The target was the RNA polymerase sigma factor 70 region 4 type 2 domain-containing protein from Thermococcus.

Target sequence: MLRLPEGMERVWLMKARGMREVEIADALGISRQAVNKALKDARVKLFEAFFGLAEVFSWEVVRVNAEKGFMVARGKCLDRNVRIYAFYFPGKGIKAFFGGEFPGYVLEHAVEMGITRKPDSDELIKALES

Starting nanobody, numbered sequentially along the chain: QVQLQESGGGLVQAGGSLRLSCAASGTLFKDRFDGWYRQAPGKEREFVATIFPSGRIFYADSVKGRFTISRDNAKNTVYLQMNSLKPEDTAVYYCAVFELRPESKEYWGQGTQVTVSS

Folding the sequences together gives this model.
């Protein structure tokens, strides 16, 4: 299961939570060029991971947001079309969910990442689908 | 700034082949990845194929073995070779460019119609 290298993940997470590249560089004591490279590399790795996951499960990709670390896809469950919502969890990798209800830790993750404003499944789906 | 021009669409009989081209300007392959998507009337846009700067390629299951994505760095052009076409492949095909920079942008072509008759 793909996880970002620890240093790259830290940079990616700081950016995802709203820090500017200059602020990240200052906080970590590295050049702005190094921050930029880490973010570019993280973006590629996340796109490849989400497309790879969709390929393994034969899901049709609808969209990928590498800045916030999520994918919306279409799949089938027992002959029915279903939406798939997958998220990158720092330190853990990608987890996928179907249906209209999310566990509380997913809702808190989504708020923390700025994907949605409230820890509410309907609000999260609305944000992911927009 | 970034501009994409698709070409190569048209009408073809089932079992036939077409090659789509997407010429890009205003960006370089090393700073982006490229993909093909399609949209049939009344349906959601769907992923077809993508090629990454590393050369890694992904295909939708519905096109694996029939379609091939490739690129020509010198011409800044990405291709989709479509073989063994089926009526189900009928759609408007879009090329897309996804910039890898932190303030990433997506660019989409205007689309090219592919129609596969029985």
């Amino acid at each position: 299961m793909l996880r970002l290298p620890e240093g790259m993940e830290r940079v990616w997470l700081m950016k995802a939570r709203g820090m500017r590249e200059v602020e990240i560089a200052d906080a970590l004591g590295i050049s702005r060029q190094a921050v930029n490279k880490a973010l570019k590399d993280a973006r590629v790795k996340l796109f490849e991971a989400f497309f790879g996951l969709a390929e393994v499960f034969s899901w049709e990709v609808v969209r990928v947001n590498a800045e916030k670390g999520f994918m919306v896809a279409r799949g089938k469950c027992l002959d029915r079309n279903v939406r798939i919502y997958a998220f990158y969890f720092p330190g853990k990798g990608i987890k996928a969910f179907f249906g209209g209800e999310f566990p509380g830790y997913v809702l808190e993750h989504a708020v923390e990442m700025g994907i949605t404003r409230k820890p509410d499944s309907d609000e999260l789906i609305k944000a992911l689908e927009s | 700034q970034v501009q994409l021009q698709e070409s190569g669409g048209g009408l073809v009989q089932a079992g036939g082949s077409l090659r789509l081209s997407c010429a890009a300007s205003g960006t370089l392959f090393k700073d982006r990845f490229d993909g093909w998507y399609r949209q049939a009337p009344g349906k959601e846009r769907e992923f077809v194929a993508t090629i990454f700067p590393s050369g890694r390629i992904f295909y939708a299951d519905s096109v694996k073995g029939r379609f091939t994505i490739s690129r020509d760095n010198a011409k800044n052009t990405v291709y989709l070779q479509m073989n063994s076409l089926k009526p189900e492949d009928t759609a408007v095909y879009y090329c897309a460019v996804f910039e890898l920079r932190p303030e990433s942008k997506e660019y989409w072509g205007q689309g090219t119609q592919v129609t596969v008759s029985s």

All structures and outcomes here were computed, not measured in an assay.

## Design 1: Phe52Trp

Bearing Phe52Trp, the binder was predicted to bind the target much less strongly. In CDR2, Phe52 had rested against the target's helical residues Phe47, Glu48 and Phe51. With tryptophan, no reliable complex emerged, suggesting that the larger ring did not fit.

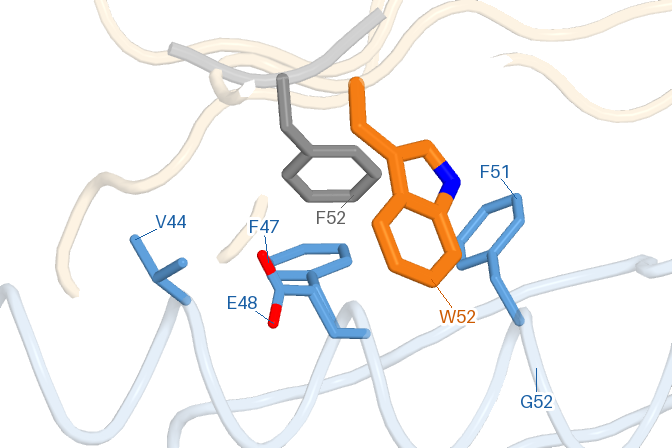
Phe52Trp near target Phe47, Glu48 and Phe51, with the old side chain gray, the new one orange and target residues blue. Throughout, dashed lines are the polar contacts of just the one model drawn; the discussion ignores those that don't recur across predictions.

## Design 2: Leu100Met/Pro102Ile/Ser104Gly

For predicted binding, Leu100Met/Pro102Ile/Ser104Gly in CDR3 was highly detrimental. Met100 kept leucine's packing against target Lys40 and Val44 and added a backbone hydrogen bond to Arg43. Ile102 lost proline's contacts with target Glu21, Asn36 and Leu39, while Gly104 traded serine's hydrogen bond to Arg43 for a backbone bond to Glu67. No single change could be blamed.

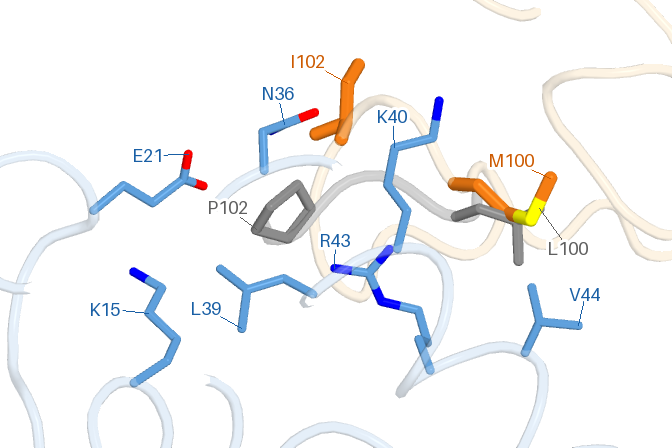
Leu100Met and Pro102Ile near target Glu21, Asn36, Leu39, Lys40 and Val44.

## Design 3: Pro102Gly

In silico, Pro102Gly raised affinity for the target, and this variant became the working design. Gly102 gave up proline's packing but formed a backbone hydrogen bond to target Arg43, as binder Ser104 lost its own bond there. Binder Leu100 also reached target Phe47. Glycine's flexibility may have let CDR3 settle more closely against the helix.

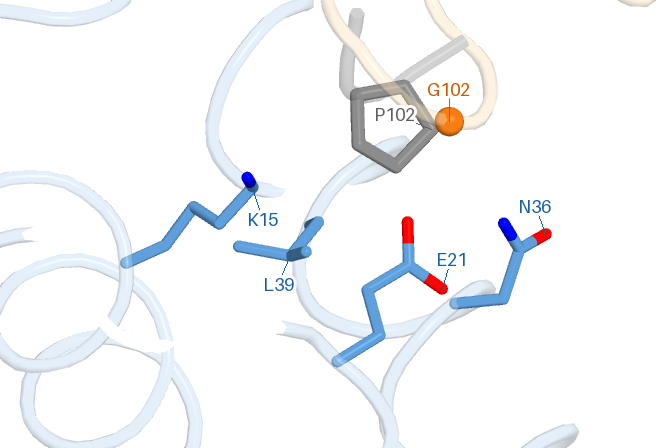
Pro102Gly near target Glu21, Asn36 and Leu39.

## Design 4: Ser104Thr

Ser104Thr counted as a large loss in predicted binding. Threonine retained serine's packing and backbone hydrogen bond with Glu67, in a target loop, and added a hydrogen bond to Arg43. Elsewhere, binder Phe33 lost contact with target Phe51. These shifts did not readily explain so large a drop.

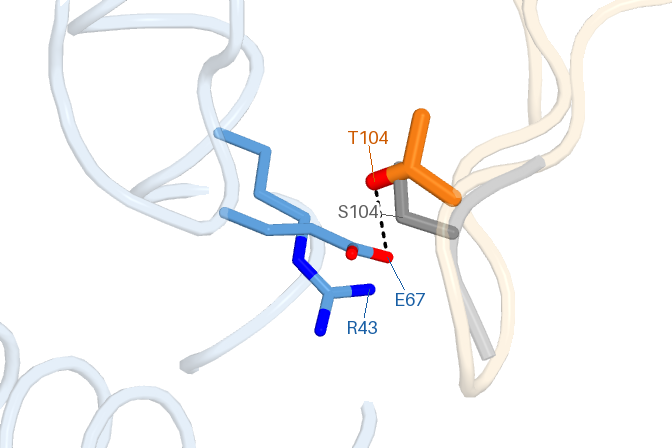
Ser104Thr near target Arg43 and Glu67.

## Design 5: Phe52Leu/Ser54Thr/Arg101Leu

With Phe52Leu/Ser54Thr/Arg101Leu, the binder was expected to bind more strongly, and all three changes entered the working design. Leu52 kept only the packing against target Glu48, Thr54 preserved serine's hydrogen bond to that residue, and Leu101 lay against target Lys40 as arginine had. Binder Glu46 lost its salt bridge to target Arg74. Removing a positive charge beside Lys40 may have helped, although no change was tested separately.

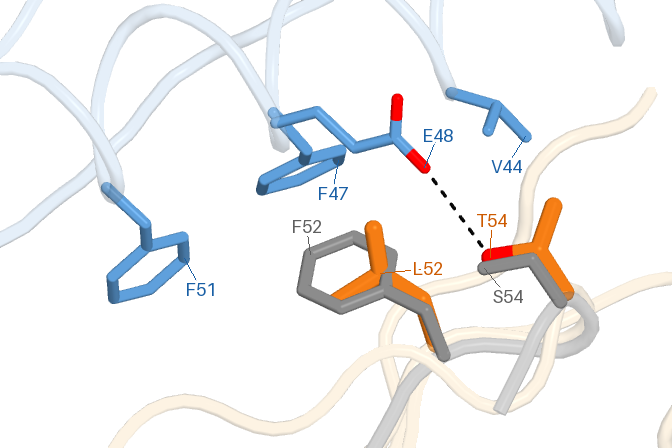
Phe52Leu and Ser54Thr near target Phe47, Glu48 and Phe51.

## Design 6: Asp31Asn

As far as modelled binding went, Asp31Asn was detrimental. In CDR1, Asp31 had formed a salt bridge with target Lys40, whereas asparagine only grazed the lysine. The Glu46 bridge to target Arg74 returned without making up the difference. Since aspartate and asparagine are similar in size, the negative charge probably mattered.

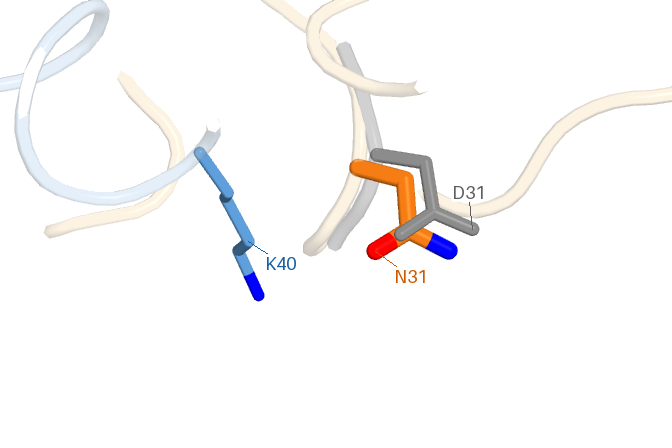
Asp31Asn near target Lys40.

## Design 7: Thr50Trp

Thr50Trp lowered computed affinity sharply. Thr50 in CDR2 had packed against target Phe51, and tryptophan reached target Phe47 as well. However, binder Phe58 came away from target Gly52 and Glu55, and framework Glu44 from target Val62. The bulky ring apparently gained its contact by displacing other parts of the interface.

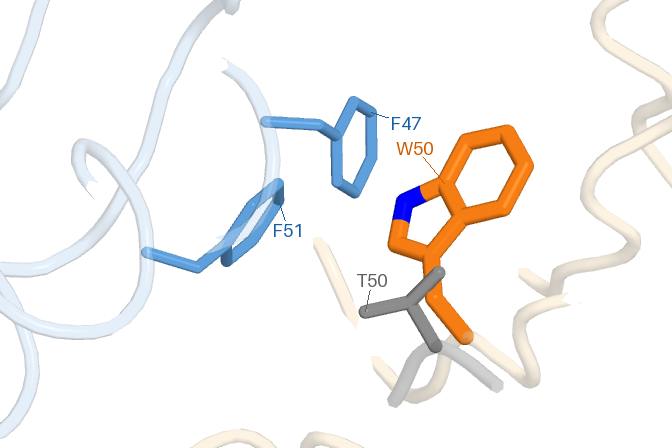
Thr50Trp near target Phe47 and Phe51.

## Design 8: Phe58Leu

The prediction marked Phe58Leu as a major setback for binding. Phe58 in CDR2 had lain across target Glu48, Phe51, Gly52 and Glu55, and with leucine the binder could not be placed with confidence. Glycine leaves an open patch on a helix, which a flat ring may have covered better than a branched side chain could.

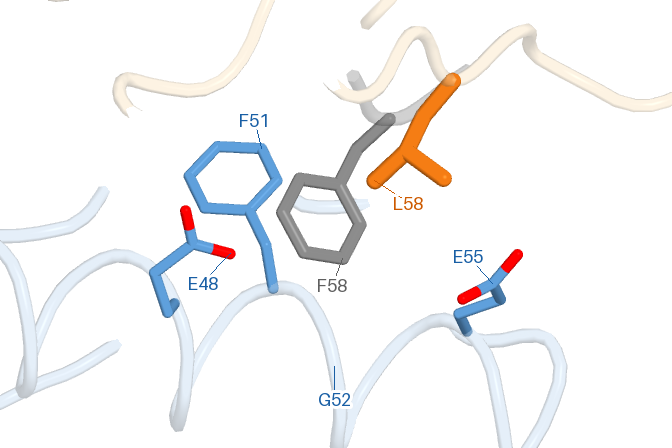
Phe58Leu near target Glu48, Phe51, Gly52 and Glu55.

## Design 9: Leu100Trp

Carrying Leu100Trp, the binder was predicted to bind far more weakly. Leu100 had nestled among target Lys40, Arg43, Val44 and Phe47, with a backbone hydrogen bond to Arg43. Tryptophan kept only the packing against Arg43, and binder Lys30 and Leu101 lost contacts with Lys40. Although polar contacts appeared elsewhere, the ring seemed too large for this site.

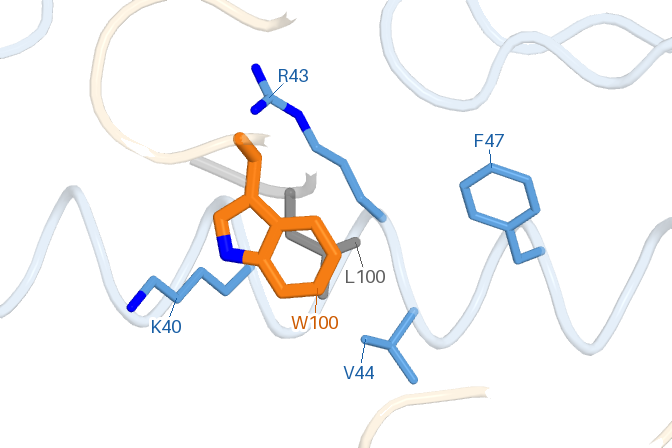
Leu100Trp near target Lys40, Arg43, Val44 and Phe47.

## Design 10: Phe58Ser

In terms of expected binding, Phe58Ser was severely detrimental. The ring's contacts from target Glu48 to Glu55 gave way to no dependable binding arrangement. A small polar residue thus served no better than leucine, supporting the inference that this patch needed a broad, flat side chain.

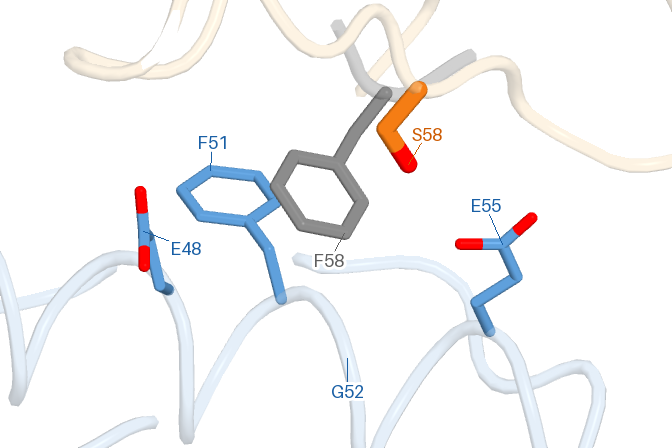
Phe58Ser near target Glu48, Phe51, Gly52 and Glu55.

## Design 11: Phe33Ile

In silico, Phe33Ile increased affinity, and it was carried into the working design. Isoleucine in CDR1 packed against target Phe47, as phenylalanine had. At target Glu48, binder Arg56 gained a salt bridge while Thr54 lost its hydrogen bond. The smaller side chain may have preserved hydrophobic contact while allowing CDR2 to seat more favorably.

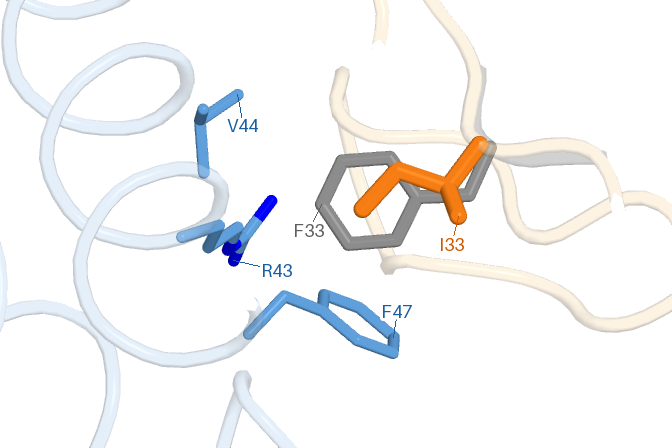
Phe33Ile near target Arg43, Val44 and Phe47.

## Design 12: Asp31Ser/Phe98Leu/Leu101Ile

Asp31Ser/Phe98Leu/Leu101Ile amounted to a heavy loss in predicted binding. Ser31 replaced the salt bridge to target Lys40 with a hydrogen bond and packing. In CDR3, Leu98 still touched target Phe47 and Ile101 still touched Lys40, but Lys30 lost its backbone bond to Lys40 and Leu100 its packing against Arg43. The missing charge was a plausible contributor, given Asp31Asn, but was not isolated here.

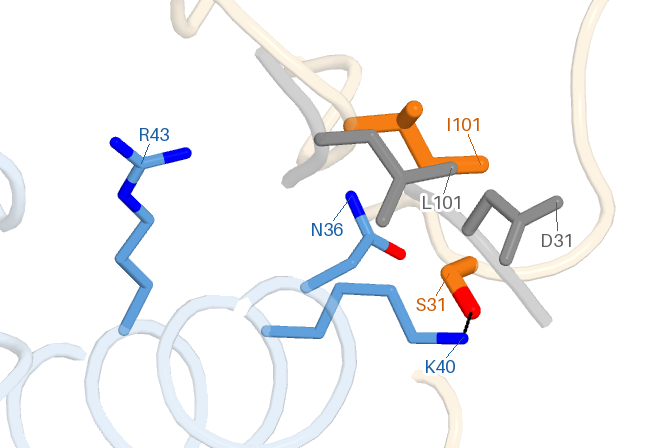
Leu101Ile and Asp31Ser near target Asn36, Lys40 and Arg43.

## Design 13: Leu100Ser

Bearing Leu100Ser, the binder was expected to bind less strongly. Serine kept the backbone hydrogen bond to target Arg43 and the contact with Lys40, but no longer packed against Arg43, Val44 or Phe47. Binder Lys30 again lost its backbone bond to Lys40. Taken with Leu100Trp, this suggested that the site favored a medium-sized hydrophobic residue.

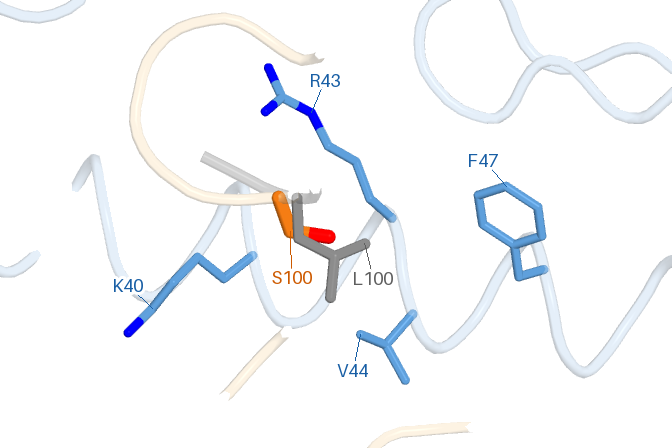
Leu100Ser near target Lys40, Arg43, Val44 and Phe47.

## Design 14: Asp31Thr/Phe58Tyr/Leu100Tyr

For modelled binding, Asp31Thr/Phe58Tyr/Leu100Tyr was strongly detrimental, and no credible complex was obtained. The changes removed the charge facing target Lys40, added a hydroxyl to the ring over Gly52, and enlarged the residue beside Val44. Each position had already proved sensitive, so whether Tyr58 alone would be tolerated remained unknown.

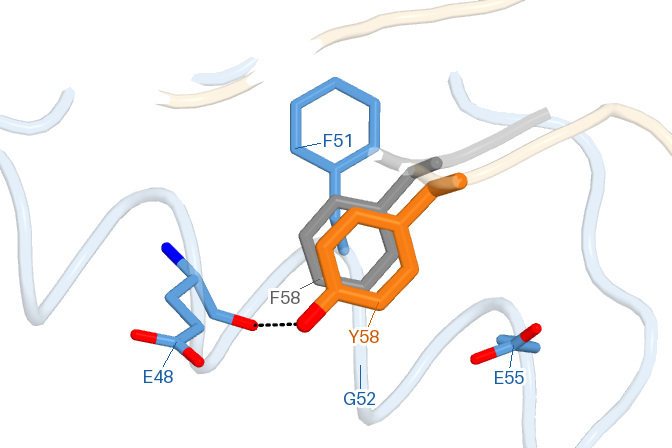
Phe58Tyr near target Glu48, Phe51, Gly52 and Glu55.

## Design 15: Leu101Met

Leu101Met left computed affinity essentially unchanged, and the working design kept leucine. Methionine maintained the packing against target Lys40 and also reached Asn36. Either uncharged side chain could apparently lie along the lysine's hydrocarbon stem, and the extra contact brought no evident benefit.

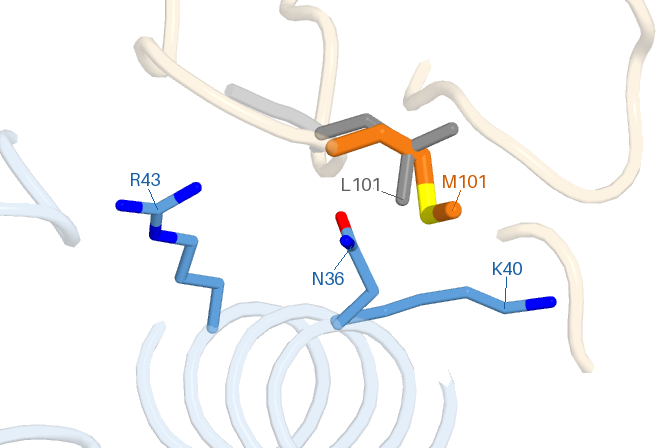
Leu101Met near target Asn36 and Lys40.

## Design 16: Leu52Phe/Phe58Leu/Leu101Tyr

The prediction made Leu52Phe/Phe58Leu/Leu101Tyr a large step backward for binding. Phe52 regained contact with target Phe47, and Tyr101 touched Asn36 as well as Lys40. Leu58, however, retained only target Phe51, and binder Thr50 lost its contact with that residue. The result agreed with Phe58Leu alone, although the other changes could have contributed.

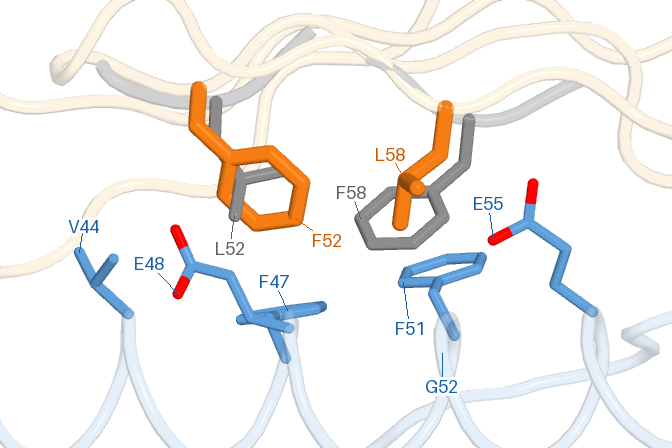
Phe58Leu and Leu52Phe near target Phe47, Glu48, Phe51, Gly52 and Glu55.

## What the target favored

The best design overall was design 11, carrying Phe33Ile/Phe52Leu/Ser54Thr/Arg101Leu/Pro102Gly. It had a confidently modelled interface and was predicted to bind far better than the starting nanobody.

Final sequence: QVQLQESGGGLVQAGGSLRLSCAASGTLFKDRIDGWYRQAPGKEREFVATILPTGRIFYADSVKGRFTISRDNAKNTVYLQMNSLKPEDTAVYYCAVFELLGESKEYWGQGTQVTVSS

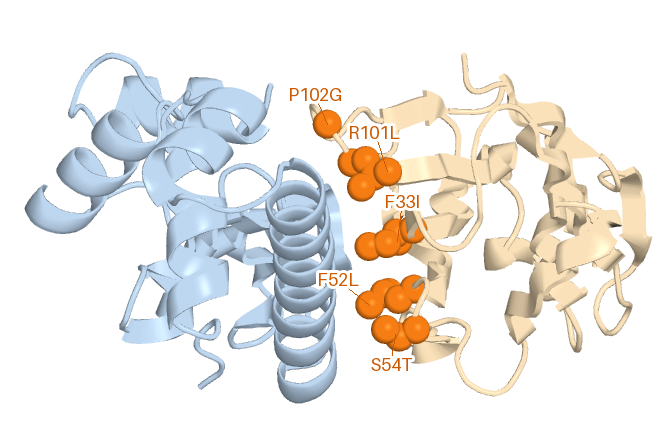
The whole final complex, with the target pale blue, the binder pale orange and side chains that differ from the start shown as orange spheres.

The predictions favored close hydrophobic packing along the target's helical surface from Lys40 to Glu55. The binder fared best with phenylalanine at 58, spanning target Phe51 and Gly52, and leucine at 100, against target Val44 and Phe47. Compact residues suited the neighboring positions: isoleucine at 33, threonine at 50 and, as part of a combined change, leucine at 52. Position 101 accepted leucine or methionine. Glycine at 102 was preferred to proline, with its backbone bonding to target Arg43, and serine at 104 was preferred to threonine.

Complementary charges surrounded this core, notably binder Asp31 opposite target Lys40. Binder Arg56, Lys64 and Glu103 paired with target Glu48, Glu55 and Lys15, respectively, and framework Glu44 with Arg74 and Arg83 on the target's strands, although these binder positions were never varied.

The predictions argued against tryptophan at 50, 52 or 100, against shrinking the side chain at 58 or 100, and against neutralizing Asp31. An added contact was no guarantee of improvement, particularly when the surrounding packing was disturbed.